Side-chain swaps in a nanobody directed at an actinomycete transcription initiation protein

The target was a transcription initiation protein from Actinomycetes, or possibly one domain of it: MPKFLISFPSSAMAGLGEDLEAAAVDSHAVVLDAKRAGVWVFGGAIDESFPPVLVEEDRAVTRGTYPETANIEGGYAIIDAPTFEEALSWAARIAKACRCPQELRVFHDDPQA

The starting binder was a nanobody (VHH) of 124 residues: DVQLVESGGGLVQPGGSLRLSCAASGFTFSDYIMSWFRQAPGKEREFIGAIGGSSGSTYYAVSEKGRFTISRDNSKNTLYLQMNSLRPEDTAVYYCAAVHLNPFRFLNDEYDYWGQGTLVTVSS

Predicted structure:
């Protein structure tokens, strides 16, 4: 079954104000529905208190990111869905619950990855 | 020391009503989304609904069909479940649960705290 990445940046939820509680309640409920439907793999937000690091083959560590990924902090979910259309439906439900559009990407089905 | 203590369970006739309470201590009650769950014998735990900390926003699982009402009183640190038109299939242990309201917990289904449960039996 294909895996999909559903995500939004932290900035997309800026300015919700009073709606933040309702969004939290609604998004929590969508997660529980997705688990009941058997499509939920993982979800959560990147912990911004842990700065990103680059790790080399010898385990040397440097603070930082690639330039292209400097601003990816936000919410992330991985789901198993049989079709792109079903993944779209779940992403739309999450978008409504979170009050912001969701980015939808598909993982390659690579058994060696 | 965090505690969630459910009360108000018992034996009730079909068609009857019952109000459950969940007394909370050891955390700032208004900062938490509170939820009710139930578990019937031999079944998986079932989500009933949730209520936001200060806004009063609620969400109910589709299966409850409008017979249950969740409320909270933040001045008493208490969560409530009003159950009406009770049926034998509502027989279960009812649990309250709490999860912190913050941006790092979006898309997370894990609850920080759980009560020990109160038994509701609906039988003629």
């Amino acid at each position: 079954m294909p895996k999909f990445l559903i995500s939004f940046p932290s900035s997309a939820m800026a300015g919700l104000g009073e709606d933040l509680e309702a969004a939290a309640v609604d998004s929590h409920a969508v997660v529980l529905d997705a688990k009941r439907a058997g499509v939920w793999v993982f979800g959560g937000a990147i912990d911004e208190s842990f700065p990103p690091v680059l790790v080399e083959e010898d385990r040397a560590v440097t603070r930082g990111t690639y330039p292209e990924t400097a601003n990816i902090e936000g919410g992330y979910a991985i789901i198993d869905a049989p079709t792109f259309e079903e993944a779209l439906s779940w992403a739309a439900r999450i978008a409504k619950a979170c009050r912001c559009p969701q980015e939808l990407r598909v993982f390659h089905d690579d058994p060696q990855a | 020391d965090v505690q969630l203590v459910e009360s108000g369970g018992g034996l009730v006739q079909p068609g009857g009503s019952l109000r459950l309470s969940c007394a909370a201590s050891g955390f700032t009650f208004s900062d938490y989304i509170m939820s009710w769950f139930r578990q019937a014998p031999g079944k998986e735990r079932e989500f009933i609904g949730a209520i936001g900390g200060s806004s009063g926003s609620t969400y109910y699982a589709v299966s409850e069909k409008g017979r249950f009402t969740i409320s909270r009183d933040n001045s008493k640190n208490t969560l409530y479940l009003q159950m009406n038109s009770l049926r034998p299939e509502d027989t279960a242990v009812y649990y309250c649960a709490a999860v912190h309201l913050n941006p790092f917990r979006f898309l997370n289904d894990e609850y920080d705290y759980w009560g020990q449960g109160t038994l509701v039996t609906v039988s003629s």

The site centred on a helical stretch of the target running from Leu20 to Arg36, together with strand residues such as Gly43 and Tyr76. The binder's second complementarity-determining region (CDR2) hydrogen-bonded to target Glu21, near one end of this stretch. Binder Ile33 in CDR1 and Phe47 in the framework rested further along it, while CDR3 reached both helix and strands. Residues are numbered sequentially along each chain, not by an antibody scheme.

All structures and effects on binding were computed predictions, and none was measured. Each variant was made from the best design up to that point, called the parent sequence.

1. The first variant combined Gly53 to Lys in CDR2 with Pro103 to Val and Leu107 to Thr in CDR3. Gly53 had made a backbone hydrogen bond to target Glu21, Pro103 had grazed target Ala45, and Leu107 had lain against target Val31, Trp40, Gly43, Gly75 and Tyr76. The variant was predicted to bind less strongly and was set aside. It could not be placed reliably on the target. A small, polar threonine may have covered the leucine's largely nonpolar patch poorly, although the other swaps could also have been responsible.

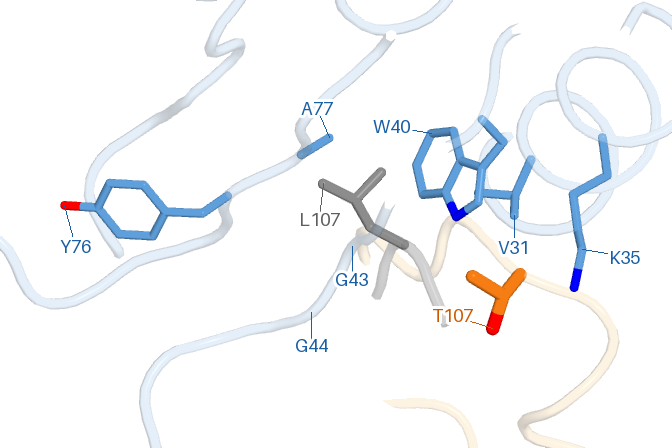
Leu107 to Thr, laid onto the parent's pose near target Val31, Trp40 and Tyr76, with the old side chain in gray, the new one in orange and target residues in blue. In every panel, a dashed line is a polar contact in that particular model; the text follows the consensus of the predictions, so the two can differ.

2. Phe106 to Leu replaced a CDR3 ring that had rested on target Met13, Leu20, Ala23 and Ala24. By prediction, the swap left the binder holding the target about as tightly, and the parent sequence stood. The variant's position was uncertain, so it could only be inferred that another hydrophobic side chain was an adequate substitute.

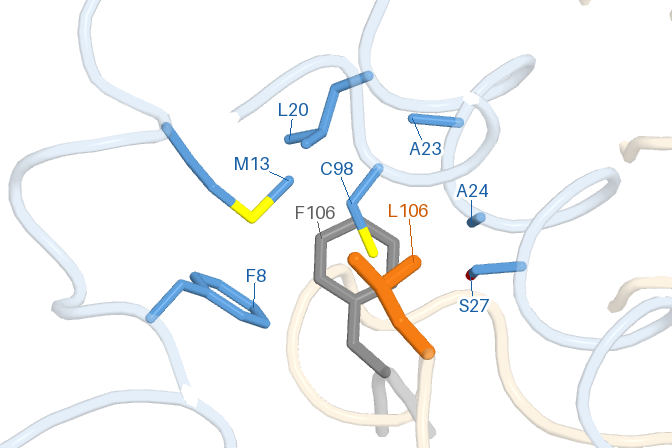
Phe106 to Leu among target Met13, Leu20, Ala23 and Ala24.

3. Ser54 to His altered a CDR2 residue that had hydrogen-bonded to target Glu21 through both backbone and side chain. Under this variant, the computed interaction was essentially unaffected, and the swap was not kept. Histidine retained only the backbone bond, which suggested that the serine hydroxyl was dispensable.

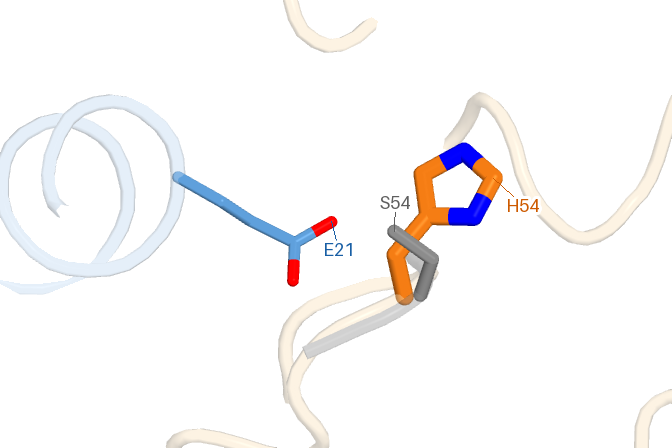
Ser54 to His beside target Glu21.

4. Leu101 to Ile was paired with Phe106 to Leu in CDR3. Leu101 had touched target Glu21, and Phe106 the patch around target Met13 and Leu20. The predicted verdict was roughly unchanged binding, so the parent sequence stayed. Ile101 still met Glu21, while Leu106 touched target Met13, Ala24 and Cys98 and made a backbone hydrogen bond to Ser27. Binder Pro103 now reached target Leu20, perhaps covering some of the surface left by the ring.

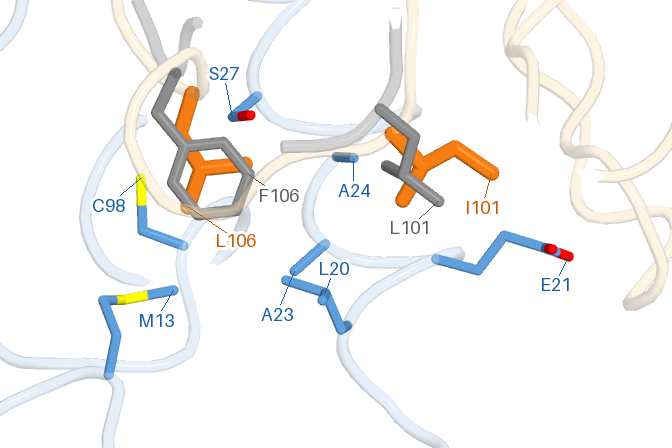
Leu101 to Ile and Phe106 to Leu with target Met13, Glu21, Ala24, Ser27 and Cys98.

5. Ile51 to Tyr enlarged a CDR2 residue that had only brushed target Val25. The variant's modelled grip was about the same as before, and it was not carried forward. The tyrosine found no consistent partner, although binder Ser57 gained contact with Val25. Position 51 appeared too peripheral for the ring to contribute.

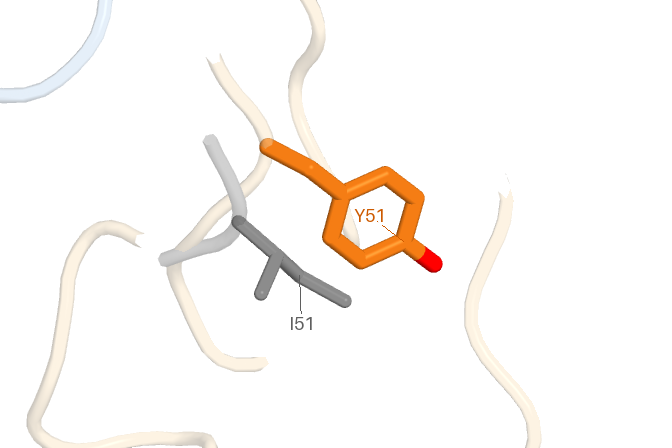
Ile51 to Tyr, with no target residue near enough to be drawn.

6. Phe106 to Trp came with Asn108 to Ser, both in CDR3. Phe106 had covered target Met13, Leu20, Ala23 and Ala24, and Asn108 had made a backbone hydrogen bond to target His28. The variant was predicted to bind more strongly and became the parent sequence. Both new residues kept those partners, while binder Asp109 lost contact with target Val31. The broader indole may have filled the hydrophobic patch more completely, but neither swap was tested alone.

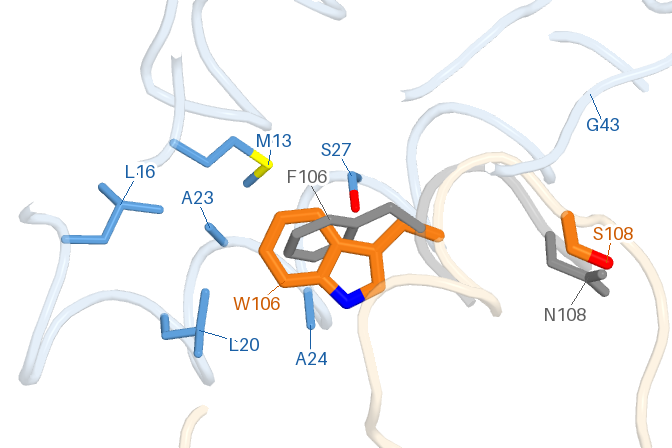
Phe106 to Trp and Asn108 to Ser, with target Met13, Leu16, Leu20, Ala23 and Ala24.

7. Gly53 to Ser added a small side chain where the CDR2 backbone had bonded to target Glu21. The swap was expected to leave the binder attached about as tightly, and glycine was retained. The backbone bond survived; elsewhere, binder Phe104 settled against target Ala45 and binder Tyr111 lost contact with target Leu32. There seemed to be room for serine but little for it to do.

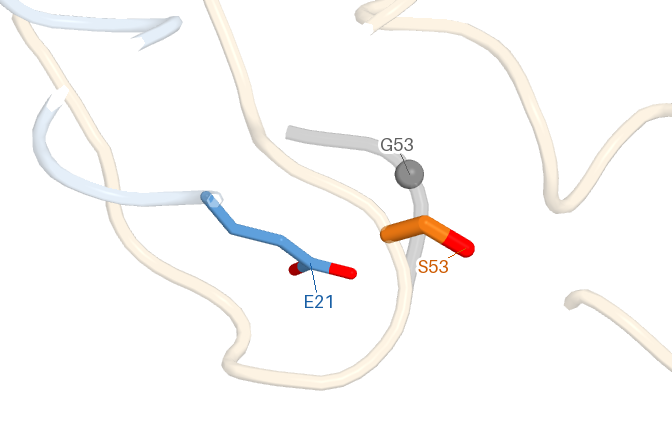
Gly53 to Ser next to target Glu21.

8. Gly53 to His and Ser54 to Glu changed neighbouring CDR2 residues that had both hydrogen-bonded to target Glu21. Under this variant, interaction was predicted to be strongly disfavoured, and the swaps were dropped. No dependable binding geometry emerged. Since position 54 had tolerated histidine, repulsion between the new glutamate and Glu21 was a likelier cause than loss of the hydroxyl. Crowding at position 53 was also possible.

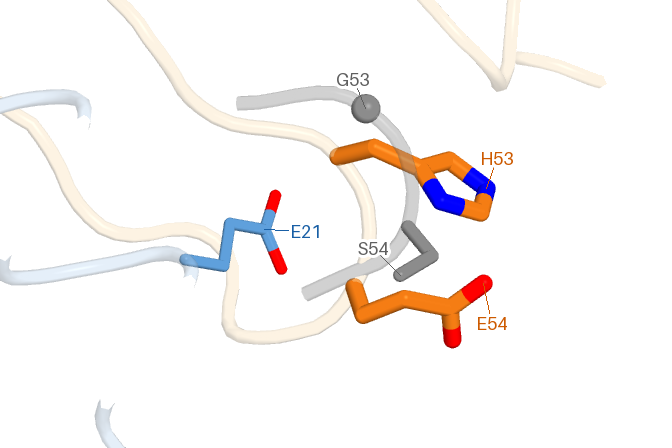
Gly53 to His and Ser54 to Glu, shown with target Glu21.

9. Ser57 to Gly removed a CDR2 side chain that had sat against target Ala22. The computed verdict was reduced binding, and serine stayed. Glycine merely skimmed target Val25, and binder Tyr111 lost contact with target Leu32. The swap probably gave up a small, close fit against the helix and may also have made the loop more flexible.

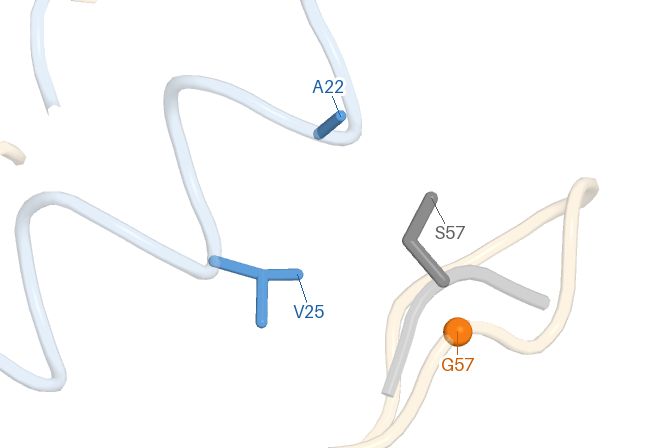
Ser57 to Gly near target Ala22 and Val25.

10. Ser57 to Ile and Thr58 to Tyr in CDR2 were combined with Tyr111 to Arg in CDR3. Ser57 had touched target Ala22, and Thr58 had grazed target Val25. Tyr111 had leaned on target His28 and Leu32, hydrogen-bonding to the former. The variant's predicted grip was far looser than before, and the parent sequence was kept. Without a trustworthy placement, the cause remained open: added bulk in CDR2 and a positive charge in place of the Tyr111 ring were both candidates.

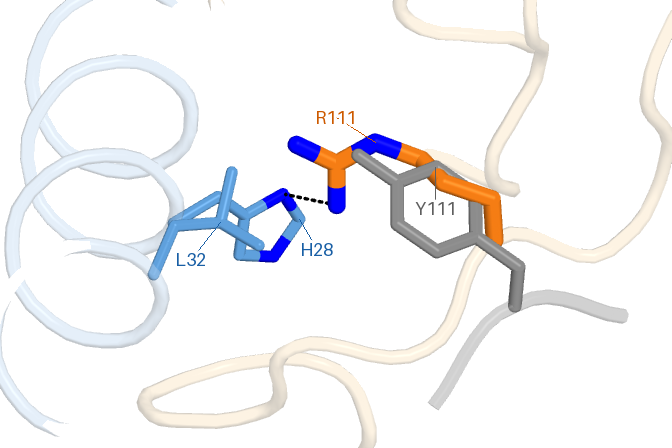
Tyr111 to Arg with target His28 and Leu32.

11. Ser108 to Arg and Asp109 to Trp put large side chains at adjacent CDR3 positions. Ser108 had made a backbone hydrogen bond to target His28, and Asp109 had lain against target Lys35 in a salt bridge. The variant was predicted to bind much less strongly and was discarded. Its contacts could not be assigned with confidence. Tryptophan could not have preserved the salt bridge, and either new residue might have crowded the site.

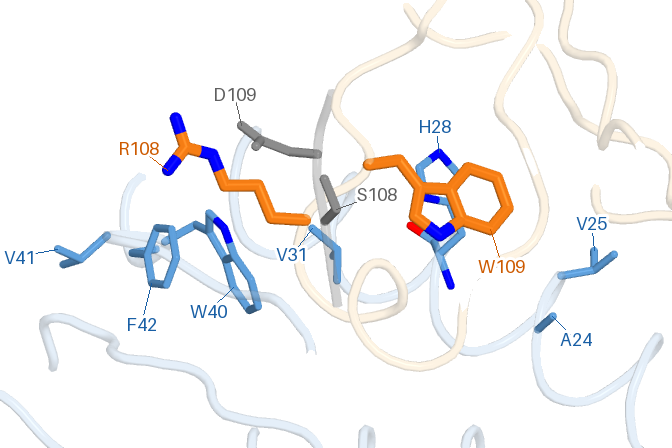
Ser108 to Arg and Asp109 to Trp, laid onto the parent's pose near target His28, Val31 and Trp40.

12. Leu107 to Ala shortened a CDR3 residue that, in this parent, had covered target Phe8, Gly43, Gly44, Gly75 and Tyr76 and shared a backbone-to-backbone hydrogen bond with Gly44. In the prediction, the swap left the binder holding less tightly, so leucine remained. The variant had no well-defined position on the target. Glycines leave a strand's surface open to a partner's side chain, and alanine was probably too short to fill that space, an explanation consistent with the earlier threonine variant.

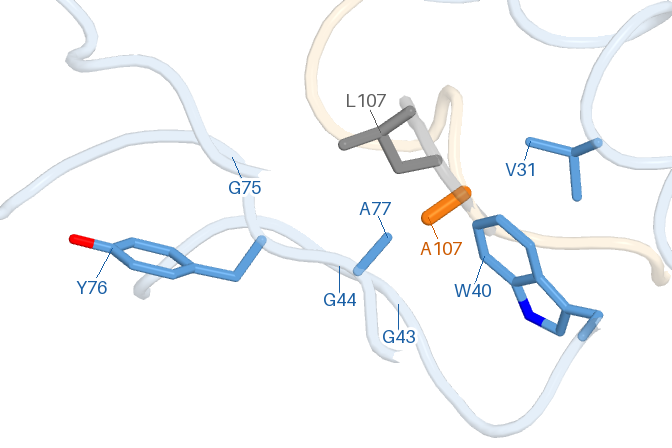
Leu107 to Ala with target Gly43, Gly44, Gly75 and Tyr76.

13. Tyr59 to Asn replaced a CDR2 ring that had rested on target Ala29 and hydrogen-bonded to target Asp33. Under this variant, the modelled interaction was favoured, and it became the parent sequence. Asn59 kept the Ala29 contact and bonded to target Asp26 instead. In CDR3, Arg105 gained a backbone hydrogen bond to target His28, and Asp109 met target Trp40. Meanwhile, Leu107 lost its bond to target Gly44, and Tyr111 its contacts with His28. The shorter amide may have let the binder sit more comfortably along the helix.

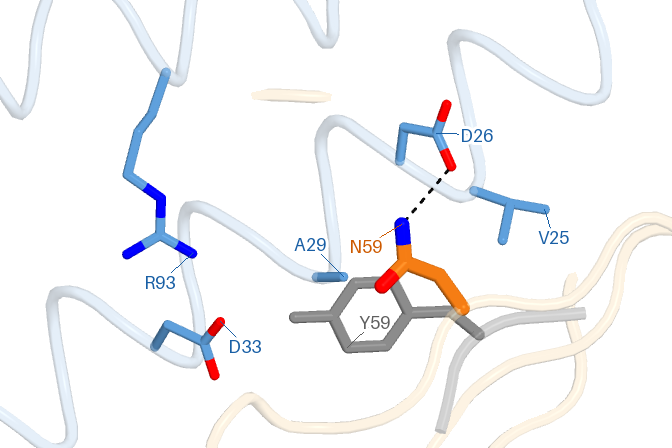
Tyr59 to Asn near target Asp26, Ala29 and Asp33.

14. Ser54 to Tyr and Ser55 to Leu in CDR2 accompanied Phe104 to Trp in CDR3. Both serines had bonded to target Glu21 through backbone and side chain, while Phe104 had only brushed target Ala45. The predicted verdict was improved binding, and all three swaps entered the parent sequence. Tyr54 and Leu55 kept the backbone bonds, and Leu55 lay against target Glu18 and Glu21. Glu21 also gained hydrogen bonds from the binder's Gly56 backbone and from the backbone and side chain of Ser57. Trp104 remained marginal, so the contacts pointed to a closer wrap of CDR2 around the glutamate, although no swap was isolated.

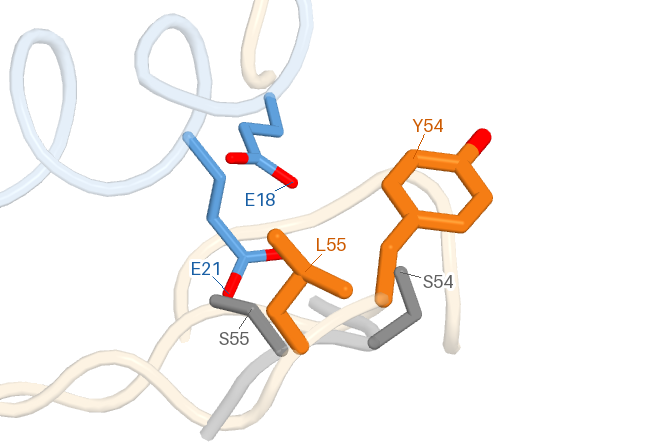
Ser54 to Tyr and Ser55 to Leu beside target Glu18 and Glu21.

15. Ser57 to Thr in CDR2 was joined by His100 to Tyr and Leu101 to Lys in CDR3. Ser57 had bonded to target Glu21 and touched both it and Ala22. His100 had skimmed target His28, and Leu101 had rested on target Glu21 and Ala24. The variant's computed grip was looser than before, and it was not kept. Thr57 reproduced the serine's contacts, but neither Tyr100 nor Lys101 engaged the target steadily. Binder Trp106, Leu107 and Asp109 lost contact with target Cys98, Gly43 and Trp40, respectively, although Leu107 regained its bond to target Gly44. A shift in the seating of CDR3 was a plausible cause.

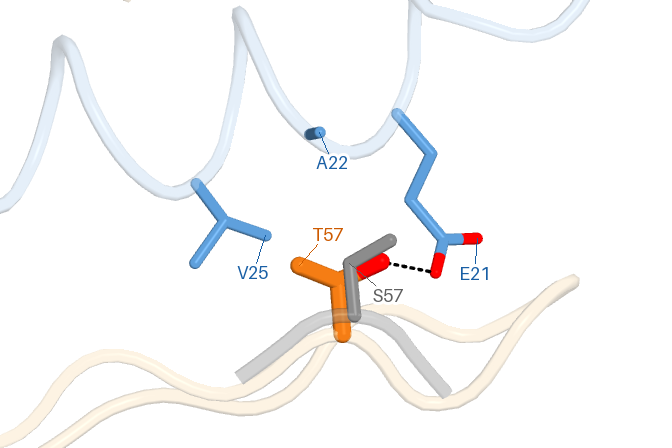
Ser57 to Thr with target Glu21, Ala22 and Val25.

16. Leu101 to Asp and Trp104 to His made CDR3 more polar. Leu101 had lain against target Glu21 and Ala24, and Trp104 had scarcely reached target Ala45. The variant was predicted to bind more strongly, and both swaps were kept. His104 now sat against Ala45, whereas Asp101 only grazed Ala24. The smaller ring may have fitted better beside the strand, but the contacts did not explain why an acid was acceptable near Glu21, and the two effects could not be separated.

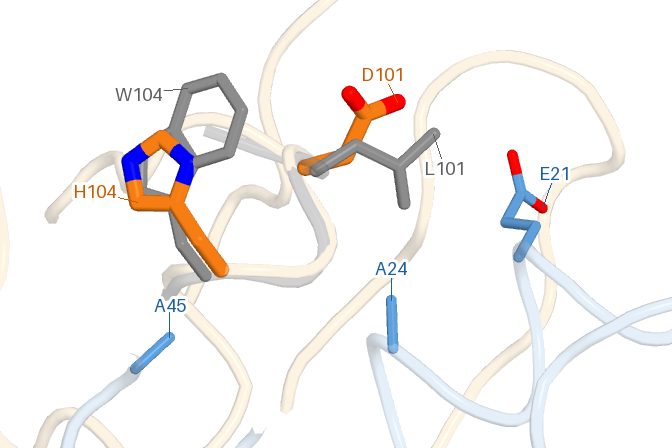
Leu101 to Asp and Trp104 to His with target Glu21, Ala24 and Ala45.

Variant 16 was the best design overall, with a confidently modelled interface and far better predicted binding than the start. It carried Ser54 to Tyr, Ser55 to Leu, Tyr59 to Asn, Leu101 to Asp, Phe104 to His, Phe106 to Trp and Asn108 to Ser.

Its sequence was: DVQLVESGGGLVQPGGSLRLSCAASGFTFSDYIMSWFRQAPGKEREFIGAIGGYLGSTNYAVSEKGRFTISRDNSKNTLYLQMNSLRPEDTAVYYCAAVHDNPHRWLSDEYDYWGQGTLVTVSS

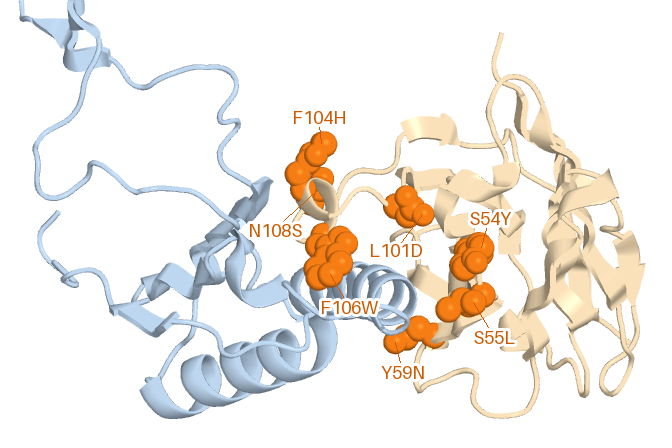
The whole final complex, with the target in pale blue, the binder in pale orange and the side chains that differ from the start as orange spheres.

Against this target, the predictions favoured a binder with hydrophobic anchors in CDR3. Position 106 suited a large nonpolar side chain on the patch around target Met13, Leu20 and Ala24: leucine matched phenylalanine, and tryptophan was part of an improved pair. Position 107 suited leucine over the target's glycine-rich strands. Nearby, the best design kept Asp109 paired with target Lys35, had a small serine at 108, and carried Asp101 and His104, which were supported only as a pair.

In CDR2, the predictions favoured backbone hydrogen bonds from residues 53 to 57 around target Glu21, with glycine or serine at 53 and serine at 57. Positions 54 and 55 accepted the larger tyrosine and leucine. At 59, asparagine directed at target Asp26 was preferred to tyrosine, the only gain traced to a single swap. Binder Ile33, Phe37 and Phe47 also lay along the helix, and Glu46 formed a salt bridge with target Arg36, but these positions were never varied.

The clearest changes to avoid were shrinking Leu107 to alanine and Ser57 to glycine, each of which reduced predicted binding alone. Combined swaps gave less specific warnings against a bulky residue at 53 beside an acid at 54, bulk at 57 and 58 with arginine at 111, large residues at 108 and 109 that removed the salt bridge, and threonine at 57 with tyrosine at 100 and lysine at 101.